# Reshaping an antibody against a fungal DEK-C domain

Our starting design was an antibody Fv, a heavy chain (HC) paired with a light chain (LC), set against a DEK-C domain-containing protein from Agaricomycetidae.

Target, possibly one domain of the protein: MPMPVGGGGFDVGGGGPSDAELEGAVQDVLRNADLNTVTKREVRRTLEERFGMDLMSRKATINAVIDMVLLSQ

Starting design: VH: EVKLEESGGGLVQPGGSMKLSCAASGFTLSDYRMNWVRQSPEKGLEWVAEITIPSLGNAIYYAESVKERFTILRDDSKSSVYLQMNSLRAEDTGIYYCSRDDGGIDSGTPAPFGVWGAGTTVTVSS VL: DIQMTQSPTSLSASVGETVTITCRTSENIDGDLTWYQQKQGKSPQVLVYNANNLADGVPSRFSGSGSGTQYSLKINSLQPEDFGTYYCQHDDQDPTTFGGGTKLEIK

Modelled complex:
Amino acid sequence: MPMPVGGGGFDVGGGGPSDAELEGAVQDVLRNADLNTVTKREVRRTLEERFGMDLMSRKATINAVIDMVLLSQ
Amino acid sequence: EVKLEESGGGLVQPGGSMKLSCAASGFTLSDYRMNWVRQSPEKGLEWVAEITIPSLGNAIYYAESVKERFTILRDDSKSSVYLQMNSLRAEDTGIYYCSRDDGGIDSGTPAPFGVWGAGTTVTVSS
Amino acid sequence: DIQMTQSPTSLSASVGETVTITCRTSENIDGDLTWYQQKQGKSPQVLVYNANNLADGVPSRFSGSGSGTQYSLKINSLQPEDFGTYYCQHDDQDPTTFGGGTKLEIK
């Protein structure tokens, strides 16, 4: 188990970010990125660094938020 | 015209070293993530290494099979990418391609290996 | 790692026929599938991206389809220049992996 990366977190010992936290983090990453060059895989890598954990189980949610951001523009 | 041209392959003994080069032209190399992909009859196409761009921290990723033996490098001022290969093994034999990642989520034709060079052959044999 | 299983491994078909090549994945890849064509002695070239979009310059007789864990490449009205090997590839997660290839031979 990685060091408790949720020092300000609420999902100690079993959870990761909530759907809302994850959606906000995806939007933040995309706001600061060049969408012509950043890949979905790189967004996930960035989020995994941010949360200090594997986010493979959350990839459908992450991809859905990415797609929603692209459609809004 | 966008082009990638690999060089530096050849015959090498197990345990030896070799450095591959990839010359890029027709685009600004610093804008793109770059990869090495290899091909052999036994394993088919296999991703080897990726180097990202300054805006992504110049992060580097390796396949587990080559980690700690291979080093990917970029020199944007020379429009070139390199692969330093050390402690070579017979299973490293193959054609090595450099490839430009065109997989941006809003790119026109998103593909992870959108541009390929012609490849350079590495043969590891005693 | 995601296993990418292509079938058939090889096939032989006549000019004018329609063929379908399949790619099955061990996990859902959410349509993040690319088809490549590799002609003898050449490097791979992108044919289809995001499962069902043709790359620029690719003839409309090619089409991609599928979702989840099952994907197909269809080639209508085969032409002599279509022979070669076709690969599928996902970029959904690390590491990116390729299928084993389908060799297409045309008389």
């Amino acid at each position: 188990m990685p060091m408790p990366v949720g020092g300000g977190g609420f999902d100690v010992g079993g959870g990761g970010p909530s759907d809302a936290e994850l959606e906000g983090a995806v939007q933040d990453v995309l706001r600061n990125a060049d969408l012509n060059t950043v890949t979905k895989r790189e967004v996930r890598r960035t989020l995994e660094e941010r949360f200090g954990m594997d986010l493979m189980s959350r990839k459908a949610t992450i991809n859905a938020v990415i797609d929603m951001v692209l459609l809004s523009q | 015209e966008v082009k990638l041209e690999e060089s530096g392959g050849g015959l090498v003994q197990p345990g030896g070293s070799m450095k591959l080069s990839c010359a890029a032209s027709g685009f600004t190399l610093s804008d793109y993530r770059m990869n090495w992909v290899r091909q052999s009859p036994e394993k088919g196409l296999e991703w080897v290494a990726e180097i990202t761009i300054p805006s992504l921290g110049n992060a580097i990723y390796y396949a587990e099979s080559v980690k700690e033996r291979f080093t990917i490098l970029r020199d944007d001022s020379k429009s070139s990418v390199y692969l330093q290969m050390n402690s070579l093994r017979a299973e490293d034999t193959g054609i090595y391609y450099c490839s430009r990642d065109d997989g941006g989520i809003d790119s026109g034709t998103p593909a992870p290996f959108g541009v390929w060079g012609a490849g350079t052959t590495v043969t590891v044999s005693s | 790692d995601i296993q990418m299983t292509q079938s058939p491994t090889s096939l032989s078909a006549s000019v004018g026929e329609t063929v379908t090549i399949t790619c099955r994945t061990s996990e859902n890849i959410d349509g993040d599938l690319t088809w490549y064509q590799q002609k003898q002695g050449k490097s791979p070239q992108v044919l289809v991206y995001n499962a069902n979009n043709l790359a620029d310059g690719v003839p409309s007789r090619f089409s991609g389809s599928g979702s989840g864990t099952q994907y197909s490449l269809k080639i209508n009205s085969l032409q002599p220049e279509d022979f070669g090997t076709y690969y599928c590839q996902h970029d959904d997660q690390d590491p990116t992996t390729f299928g084993g290839g389908t060799k297409l031979e045309i008389k």

Every structure and outcome here was computed, with nothing measured in the lab. Numbering runs sequentially along each chain, and residues without an HC or LC label are the target's.

The antibody met two kinds of surface. HC I105 and HC D106, in CDR-H3, hydrogen-bonded backbone to backbone with the loop spanning L35 to T39, and between them reached I66 and L70. Nearby, HC E50, LC D91, LC D92 and LC D94 faced the basic helical residues R41, R44, R45 and K59, while HC R33 paired with E42.

Each step made one or two swaps in the template, meaning the best design so far.

## 1. HC D106->E

Consider first HC D106->E. The aspartate bonded to L35 through its backbone and rested against L35 and L70. Relative to the template, predicted affinity was neither raised nor lowered. Glutamate kept the backbone bond but left L70, and HC I105 slipped off L35. A longer acid apparently offered these leucines nothing new, and the template stayed.

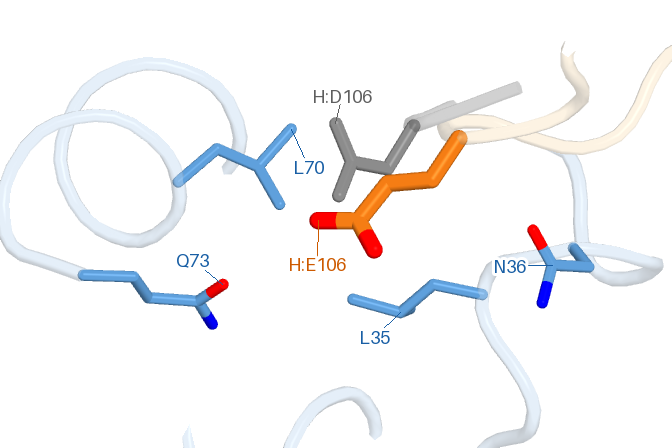
HC D106->E beside target L35, N36, L70 and Q73, with the old side chain gray, the new one orange and target residues blue. Dashes in these pictures mark polar contacts in a single prediction; a bond that most other predictions lack is treated as absent in the text.

## 2. HC T52->R

Next came HC T52->R, at a CDR-H2 threonine that only grazed E42. In silico, affinity declined relative to the template. The variant had no reliable pose to inspect, but R41 and R45 flank E42, so a long positive side chain may have met more repulsion than attraction.

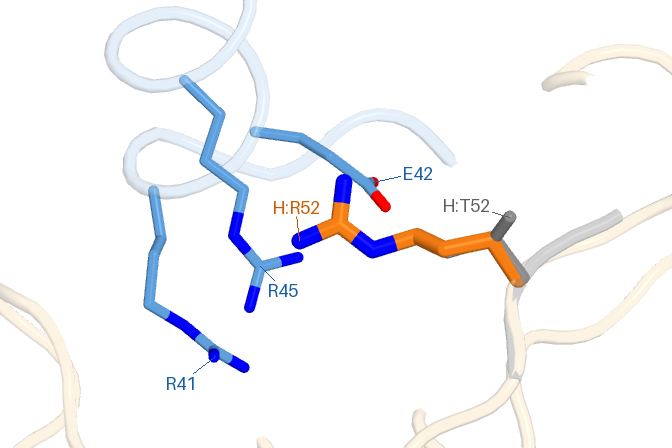
HC T52->R, laid onto the earlier pose, near target R41, E42 and R45.

## 3. HC D101->T

In CDR-H3, HC D101 brushed T39 and R41. With HC D101->T installed, the antibody was predicted to be an equivalent binder. Threonine made no lasting contact, HC G104 gained a backbone bond with N36, and HC L56 left E42. This acid seemed dispensable, but we kept the template.

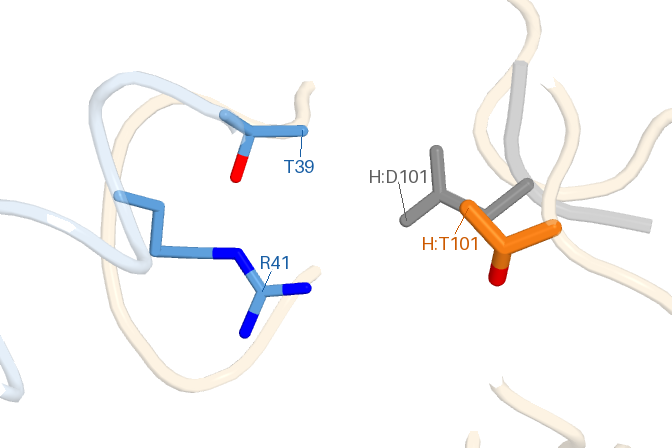
HC D101->T with target T39 and R41.

## 4. HC E50->G + HC G103->Y

HC E50 formed salt bridges with R41 and R45, close to the like-charged E42, and HC G103 skimmed V38 and T39. The pair HC E50->G + HC G103->Y underperformed the template in the prediction. Its placement was uncertain. Losing the bridges or crowding the loop with a ring could each have been responsible.

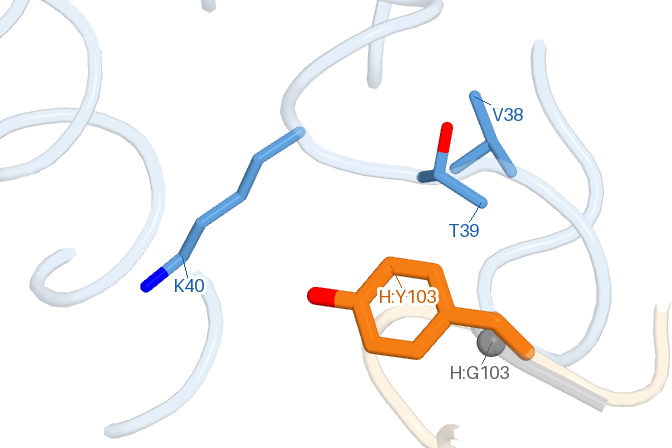
HC G103->Y with target V38, T39 and K40.

## 5. HC D106->L

Now take HC D106->L, again replacing the aspartate that bonded to L35 and lay against L35 and L70. Predicted affinity rose above the template's. Leucine kept those contacts and added N36, although the HC E50 bridge to R41 and the HC I105 contact with L35 dropped out. A nonpolar side chain probably suited two leucine neighbors better than either acid, since a charge gives up favorable hydration when buried. This became the template.

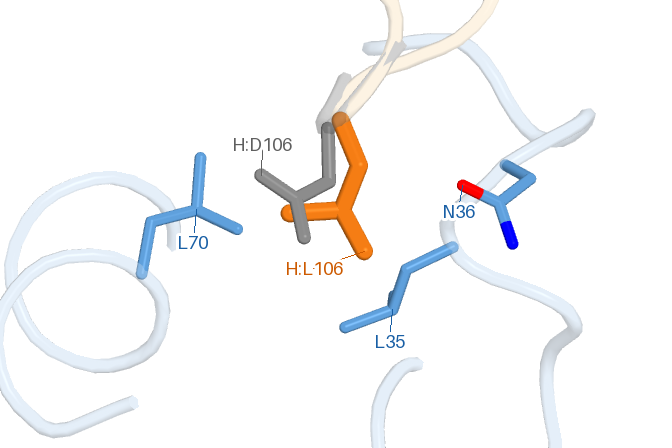
HC D106->L among target L35, N36 and L70.

## 6. HC R33->Y + HC L106->P

In this template, HC R33 hydrogen-bonded to the T37 backbone, and the new HC L106 held L35, N36 and L70. In silico, affinity for HC R33->Y + HC L106->P fell far below the template's. No dependable pose emerged. Tyrosine removes a charge, and proline has no backbone NH and restricts a loop's shape, so either could have done the damage.

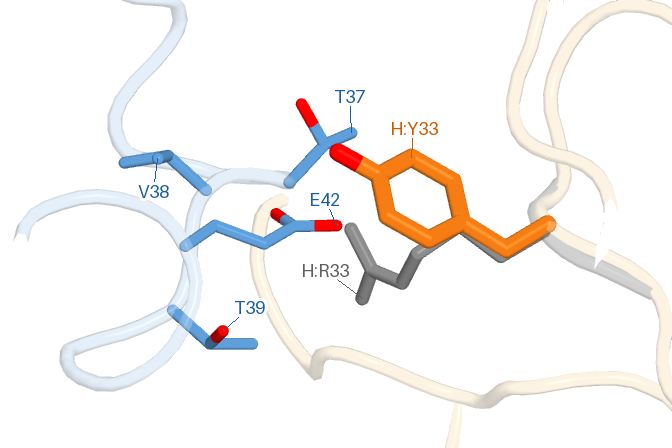
HC R33->Y, laid onto the earlier pose, near target T37, V38, T39 and E42.

## 7. HC I105->L

HC I105 made backbone bonds with L35 and V38 and now touched V38, T39 and L70. With HC I105->L in place, the antibody was expected to be a superior binder. Leucine preserved all of that and reached K40 and I66, contacts that isoleucine had made in the starting design. The two residues are isomers, so the gain likely came from shape, with leucine branching one carbon farther out. We carried it forward.

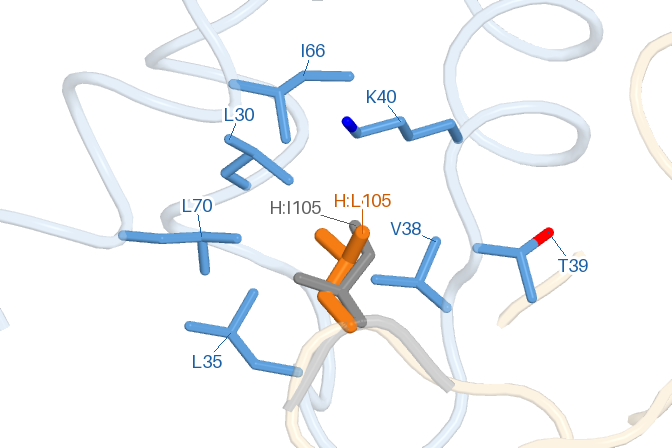
HC I105->L among target L30, L35, V38, T39, K40, I66 and L70.

## 8. HC G103->W + HC L106->F

HC G103 lay lightly along N36, T37 and T39, while HC L106 covered L35, N36 and L70. The combination HC G103->W + HC L106->F was computed to underperform the template by a wide margin. It could not be placed with confidence. Two aromatic rings may have been too much for this loop, though neither was tested alone.

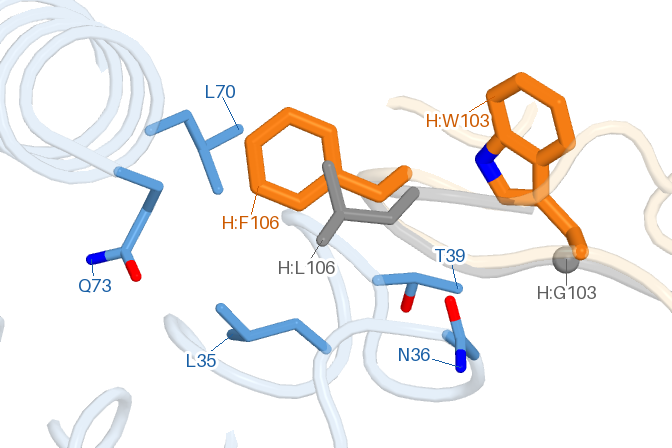
HC G103->W + HC L106->F with target L35, N36, T39, L70 and Q73.

## 9. HC G104->S + LC D30->E

Consider HC G104->S + LC D30->E. The glycine ran loosely beside L35 through T39, and the aspartate bridged to K59. Against the template, predicted affinity was lowered. Serine settled against N36, glutamate made a hydrogen bond to N63 in place of the bridge, and HC L106 lost L70. The cost may have come from a shifted CDR-H3, the missing bridge, or both.

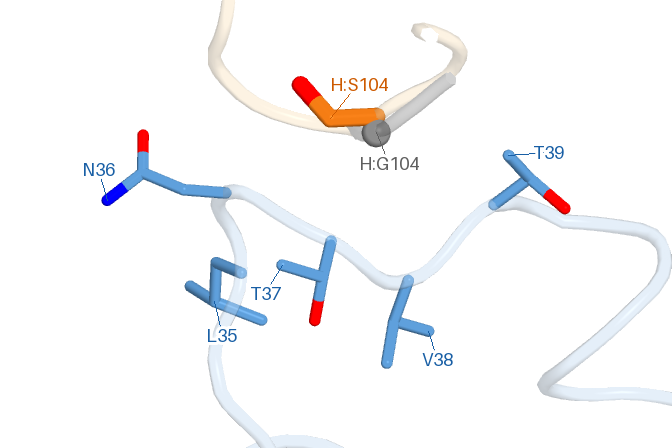
HC G104->S along target L35, N36, T37, V38 and T39.

## 10. HC S107->H + LC N28->Y

HC S107 just reached L35 and N36, and the backbone of LC N28 bonded to K59. For HC S107->H + LC N28->Y, modelled affinity declined from the template's. Both positions kept their contacts, but HC L106 left L70 and LC D30 lost its bridge to K59. The larger side chains may therefore have acted indirectly, by disturbing their neighbors.

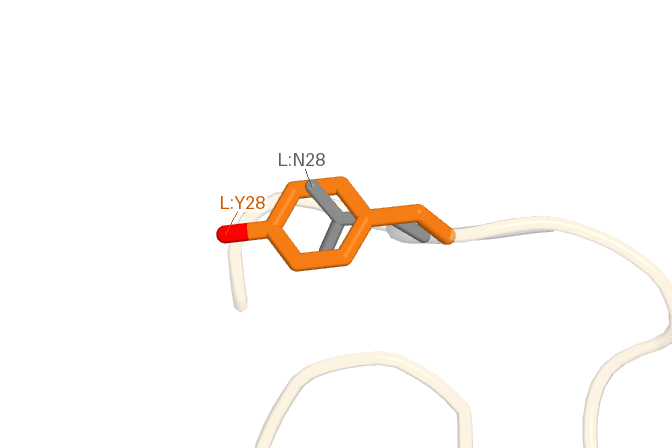
LC N28->Y, with the old binder laid onto the new pose and no target residue close enough to draw.

## 11. HC R33->I

Here HC R33 bonded to the T37 backbone, leaned on E42 and formed a salt bridge with it. With HC R33->I installed, the prediction was for an inferior binder. Isoleucine still touched E42 but could make neither polar interaction, which likely explains the decline. Elsewhere, HC D31 approached the like-charged D34, and LC N28 let go of K59.

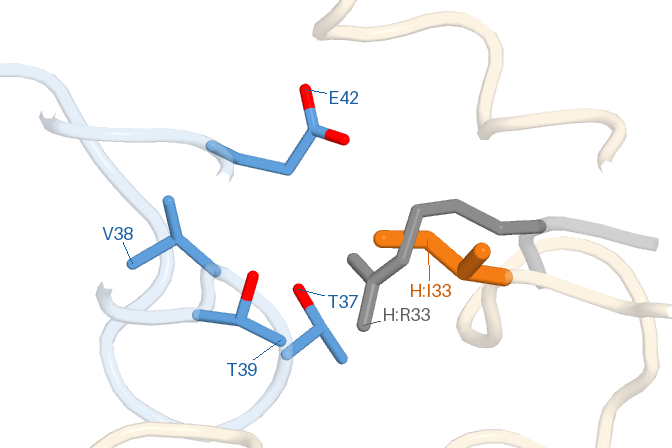
HC R33->I with target T37, V38, T39 and E42.

## 12. LC D92->Y

In CDR-L3, LC D92 lay against K59, bridged to it, and bonded to R44 through its backbone. LC D92->Y underperformed the template in the calculation. Tyrosine rested on M56 and K59, and its backbone bond moved to K59. That lysine lost LC N28 and its LC D30 bridge while gaining a bridge from LC D32. HC R33 picked up T39, and HC L106 left L70. The new packing apparently could not repay the disrupted charge network.

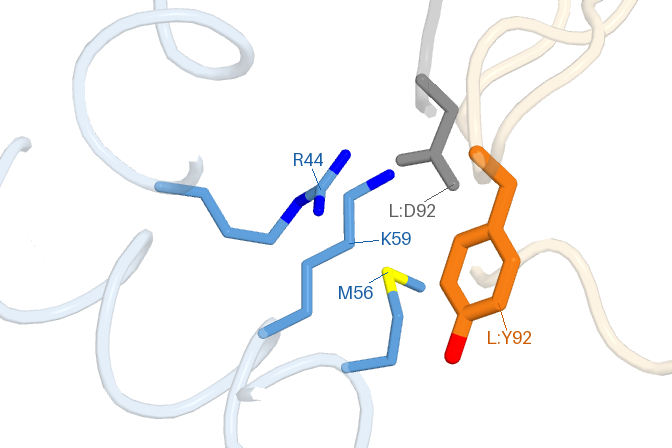
LC D92->Y with target R44, M56 and K59.

## 13. HC L56->T + HC T109->N

Now take HC L56->T + HC T109->N. The CDR-H2 leucine sat against E42, and the CDR-H3 threonine had no persistent partner. Predicted affinity was raised relative to the template. Neither new residue held a stable target contact, so the contacts leave the gain unexplained, and neither swap can be credited alone. Both entered the template.

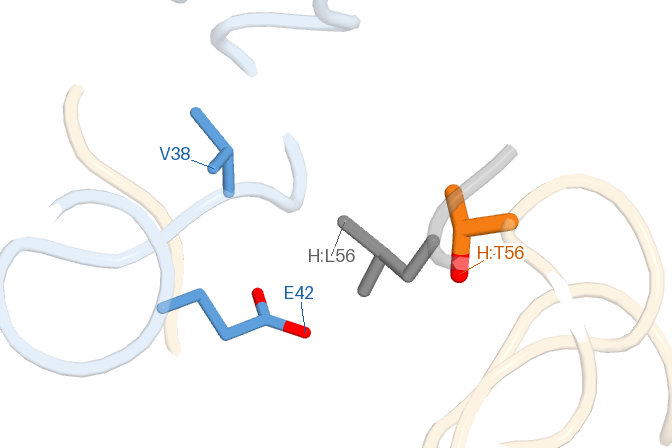
HC L56->T near target V38 and E42.

## 14. HC L105->M + HC S107->G

HC L105 bonded to L35 and V38 and nestled among V38, T39, K40, I66 and L70, while HC S107 grazed L35 and N36. In silico, affinity for HC L105->M + HC S107->G dropped steeply from the template's. Yet methionine kept every contact and added L30, and glycine still brushed N36. The contacts do not account for this, though both swaps add flexibility, which may be costly on binding.

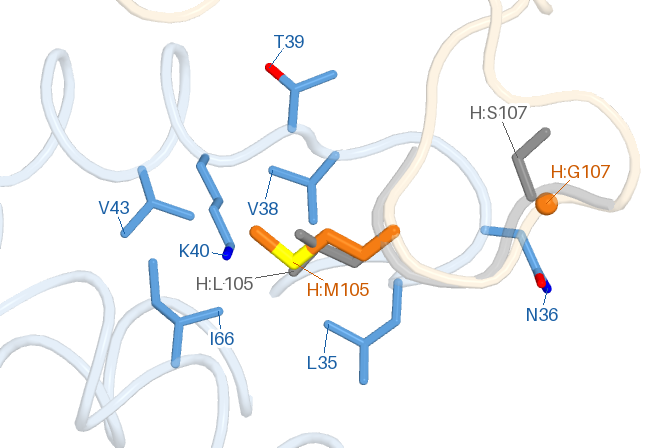
HC L105->M + HC S107->G with target L35, N36, V38, T39, K40, V43 and I66.

## 15. HC R33->D + LC D94->V

HC R33 engaged T37 and E42, and LC D94 lay on R41 and bridged to both R41 and R45. With HC R33->D + LC D94->V installed, the antibody was predicted to be a far inferior binder. The new aspartate put negative charge beside E42, valine hardly reached R41, and LC D30 lost its K59 bridge. Lost attraction and added repulsion probably compounded each other, in unknown shares.

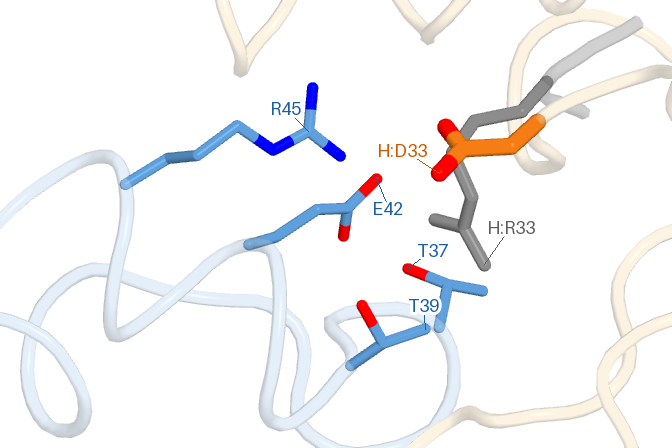
HC R33->D with target T37, T39, E42 and R45.

## 16. HC L105->S

We returned to HC L105, with its two backbone bonds and its seat among V38, T39, K40, I66 and L70. HC L105->S fell far short of the template in the prediction. Serine only skimmed V38 and T39, and both bonds were gone. HC L106 abandoned L35 and moved onto V38, T39 and K40, as though filling the vacancy. This suggests that a sizable nonpolar side chain at HC position 105 held the loop in register.

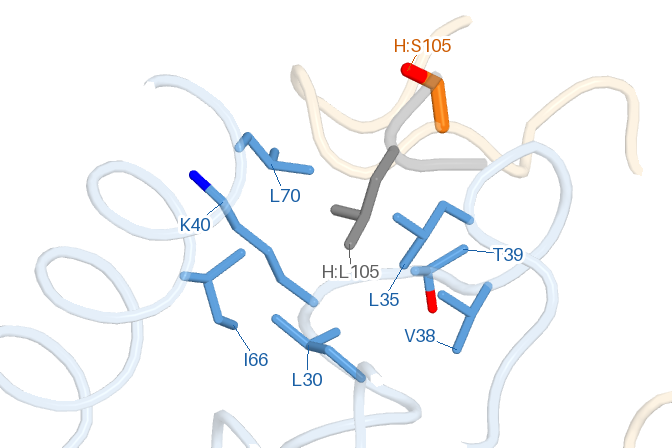
HC L105->S among target L30, L35, V38, T39, K40, I66 and L70.

## 17. HC D102->P

Consider HC D102->P, at a CDR-H3 aspartate with no regular target contact. Relative to the template, predicted affinity was sharply lowered. Proline had no steady partner either, so direct contacts cannot explain the loss. Its rigid ring may have distorted the loop leading to HC L105 and HC L106.

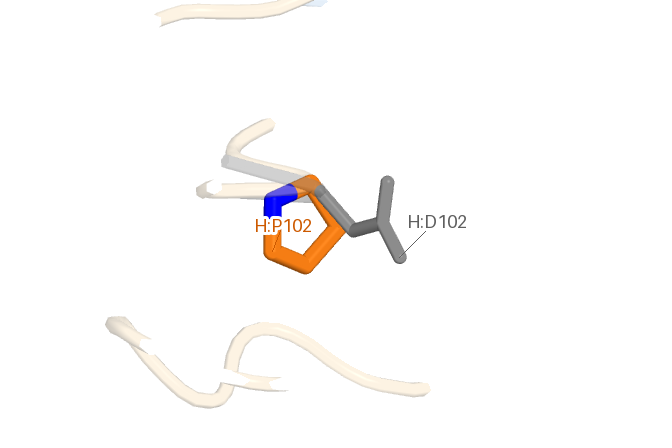
HC D102->P, with no target residue close enough to draw.

## What this target wants

The best design was the template from step 13, carrying HC L56->T + HC I105->L + HC D106->L + HC T109->N. It had a confidently modelled interface and was predicted to bind far better than the starting design.

Final design: VH: EVKLEESGGGLVQPGGSMKLSCAASGFTLSDYRMNWVRQSPEKGLEWVAEITIPSTGNAIYYAESVKERFTILRDDSKSSVYLQMNSLRAEDTGIYYCSRDDGGLLSGNPAPFGVWGAGTTVTVSS VL: DIQMTQSPTSLSASVGETVTITCRTSENIDGDLTWYQQKQGKSPQVLVYNANNLADGVPSRFSGSGSGTQYSLKINSLQPEDFGTYYCQHDDQDPTTFGGGTKLEIK

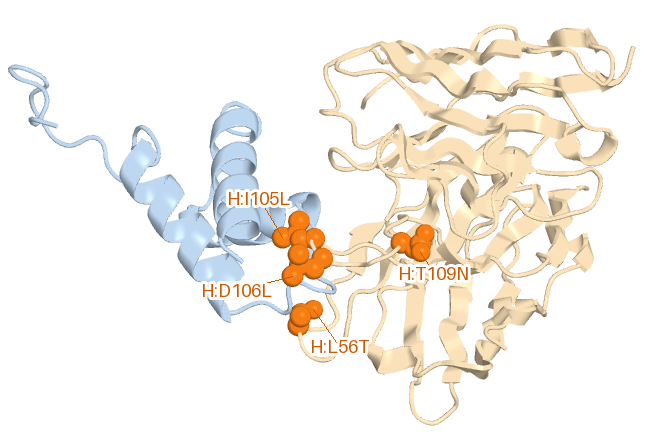
The whole final complex, with the target pale blue, the binder pale orange and side chains that differ from the start as orange spheres.

The predictions favored leucine at HC positions 105 and 106, covering the patch around L35, V38, I66 and L70 while the backbone paired with L35 and V38. Greasiness alone seemed insufficient, since leucine beat isoleucine, and the pairs containing methionine or phenylalanine fared badly.

They also favored matched charges: arginine at HC position 33 for E42 and the T37 backbone, and acids facing R41, R45 and K59. Among those acids, only LC D92 was tested alone. The evidence for HC E50, LC D30 and LC D94 came from paired swaps, and LC D91 was never changed. At the margin, HC T56 and HC N109 were favored together, for reasons the contacts did not reveal.

The predictions argued against arginine at HC position 52, a small polar residue at HC position 105 and proline at HC position 102. Less directly, they discouraged aromatic bulk at HC position 103. For this target, they favored a well-fitted nonpolar loop tip beside an intact set of salt bridges.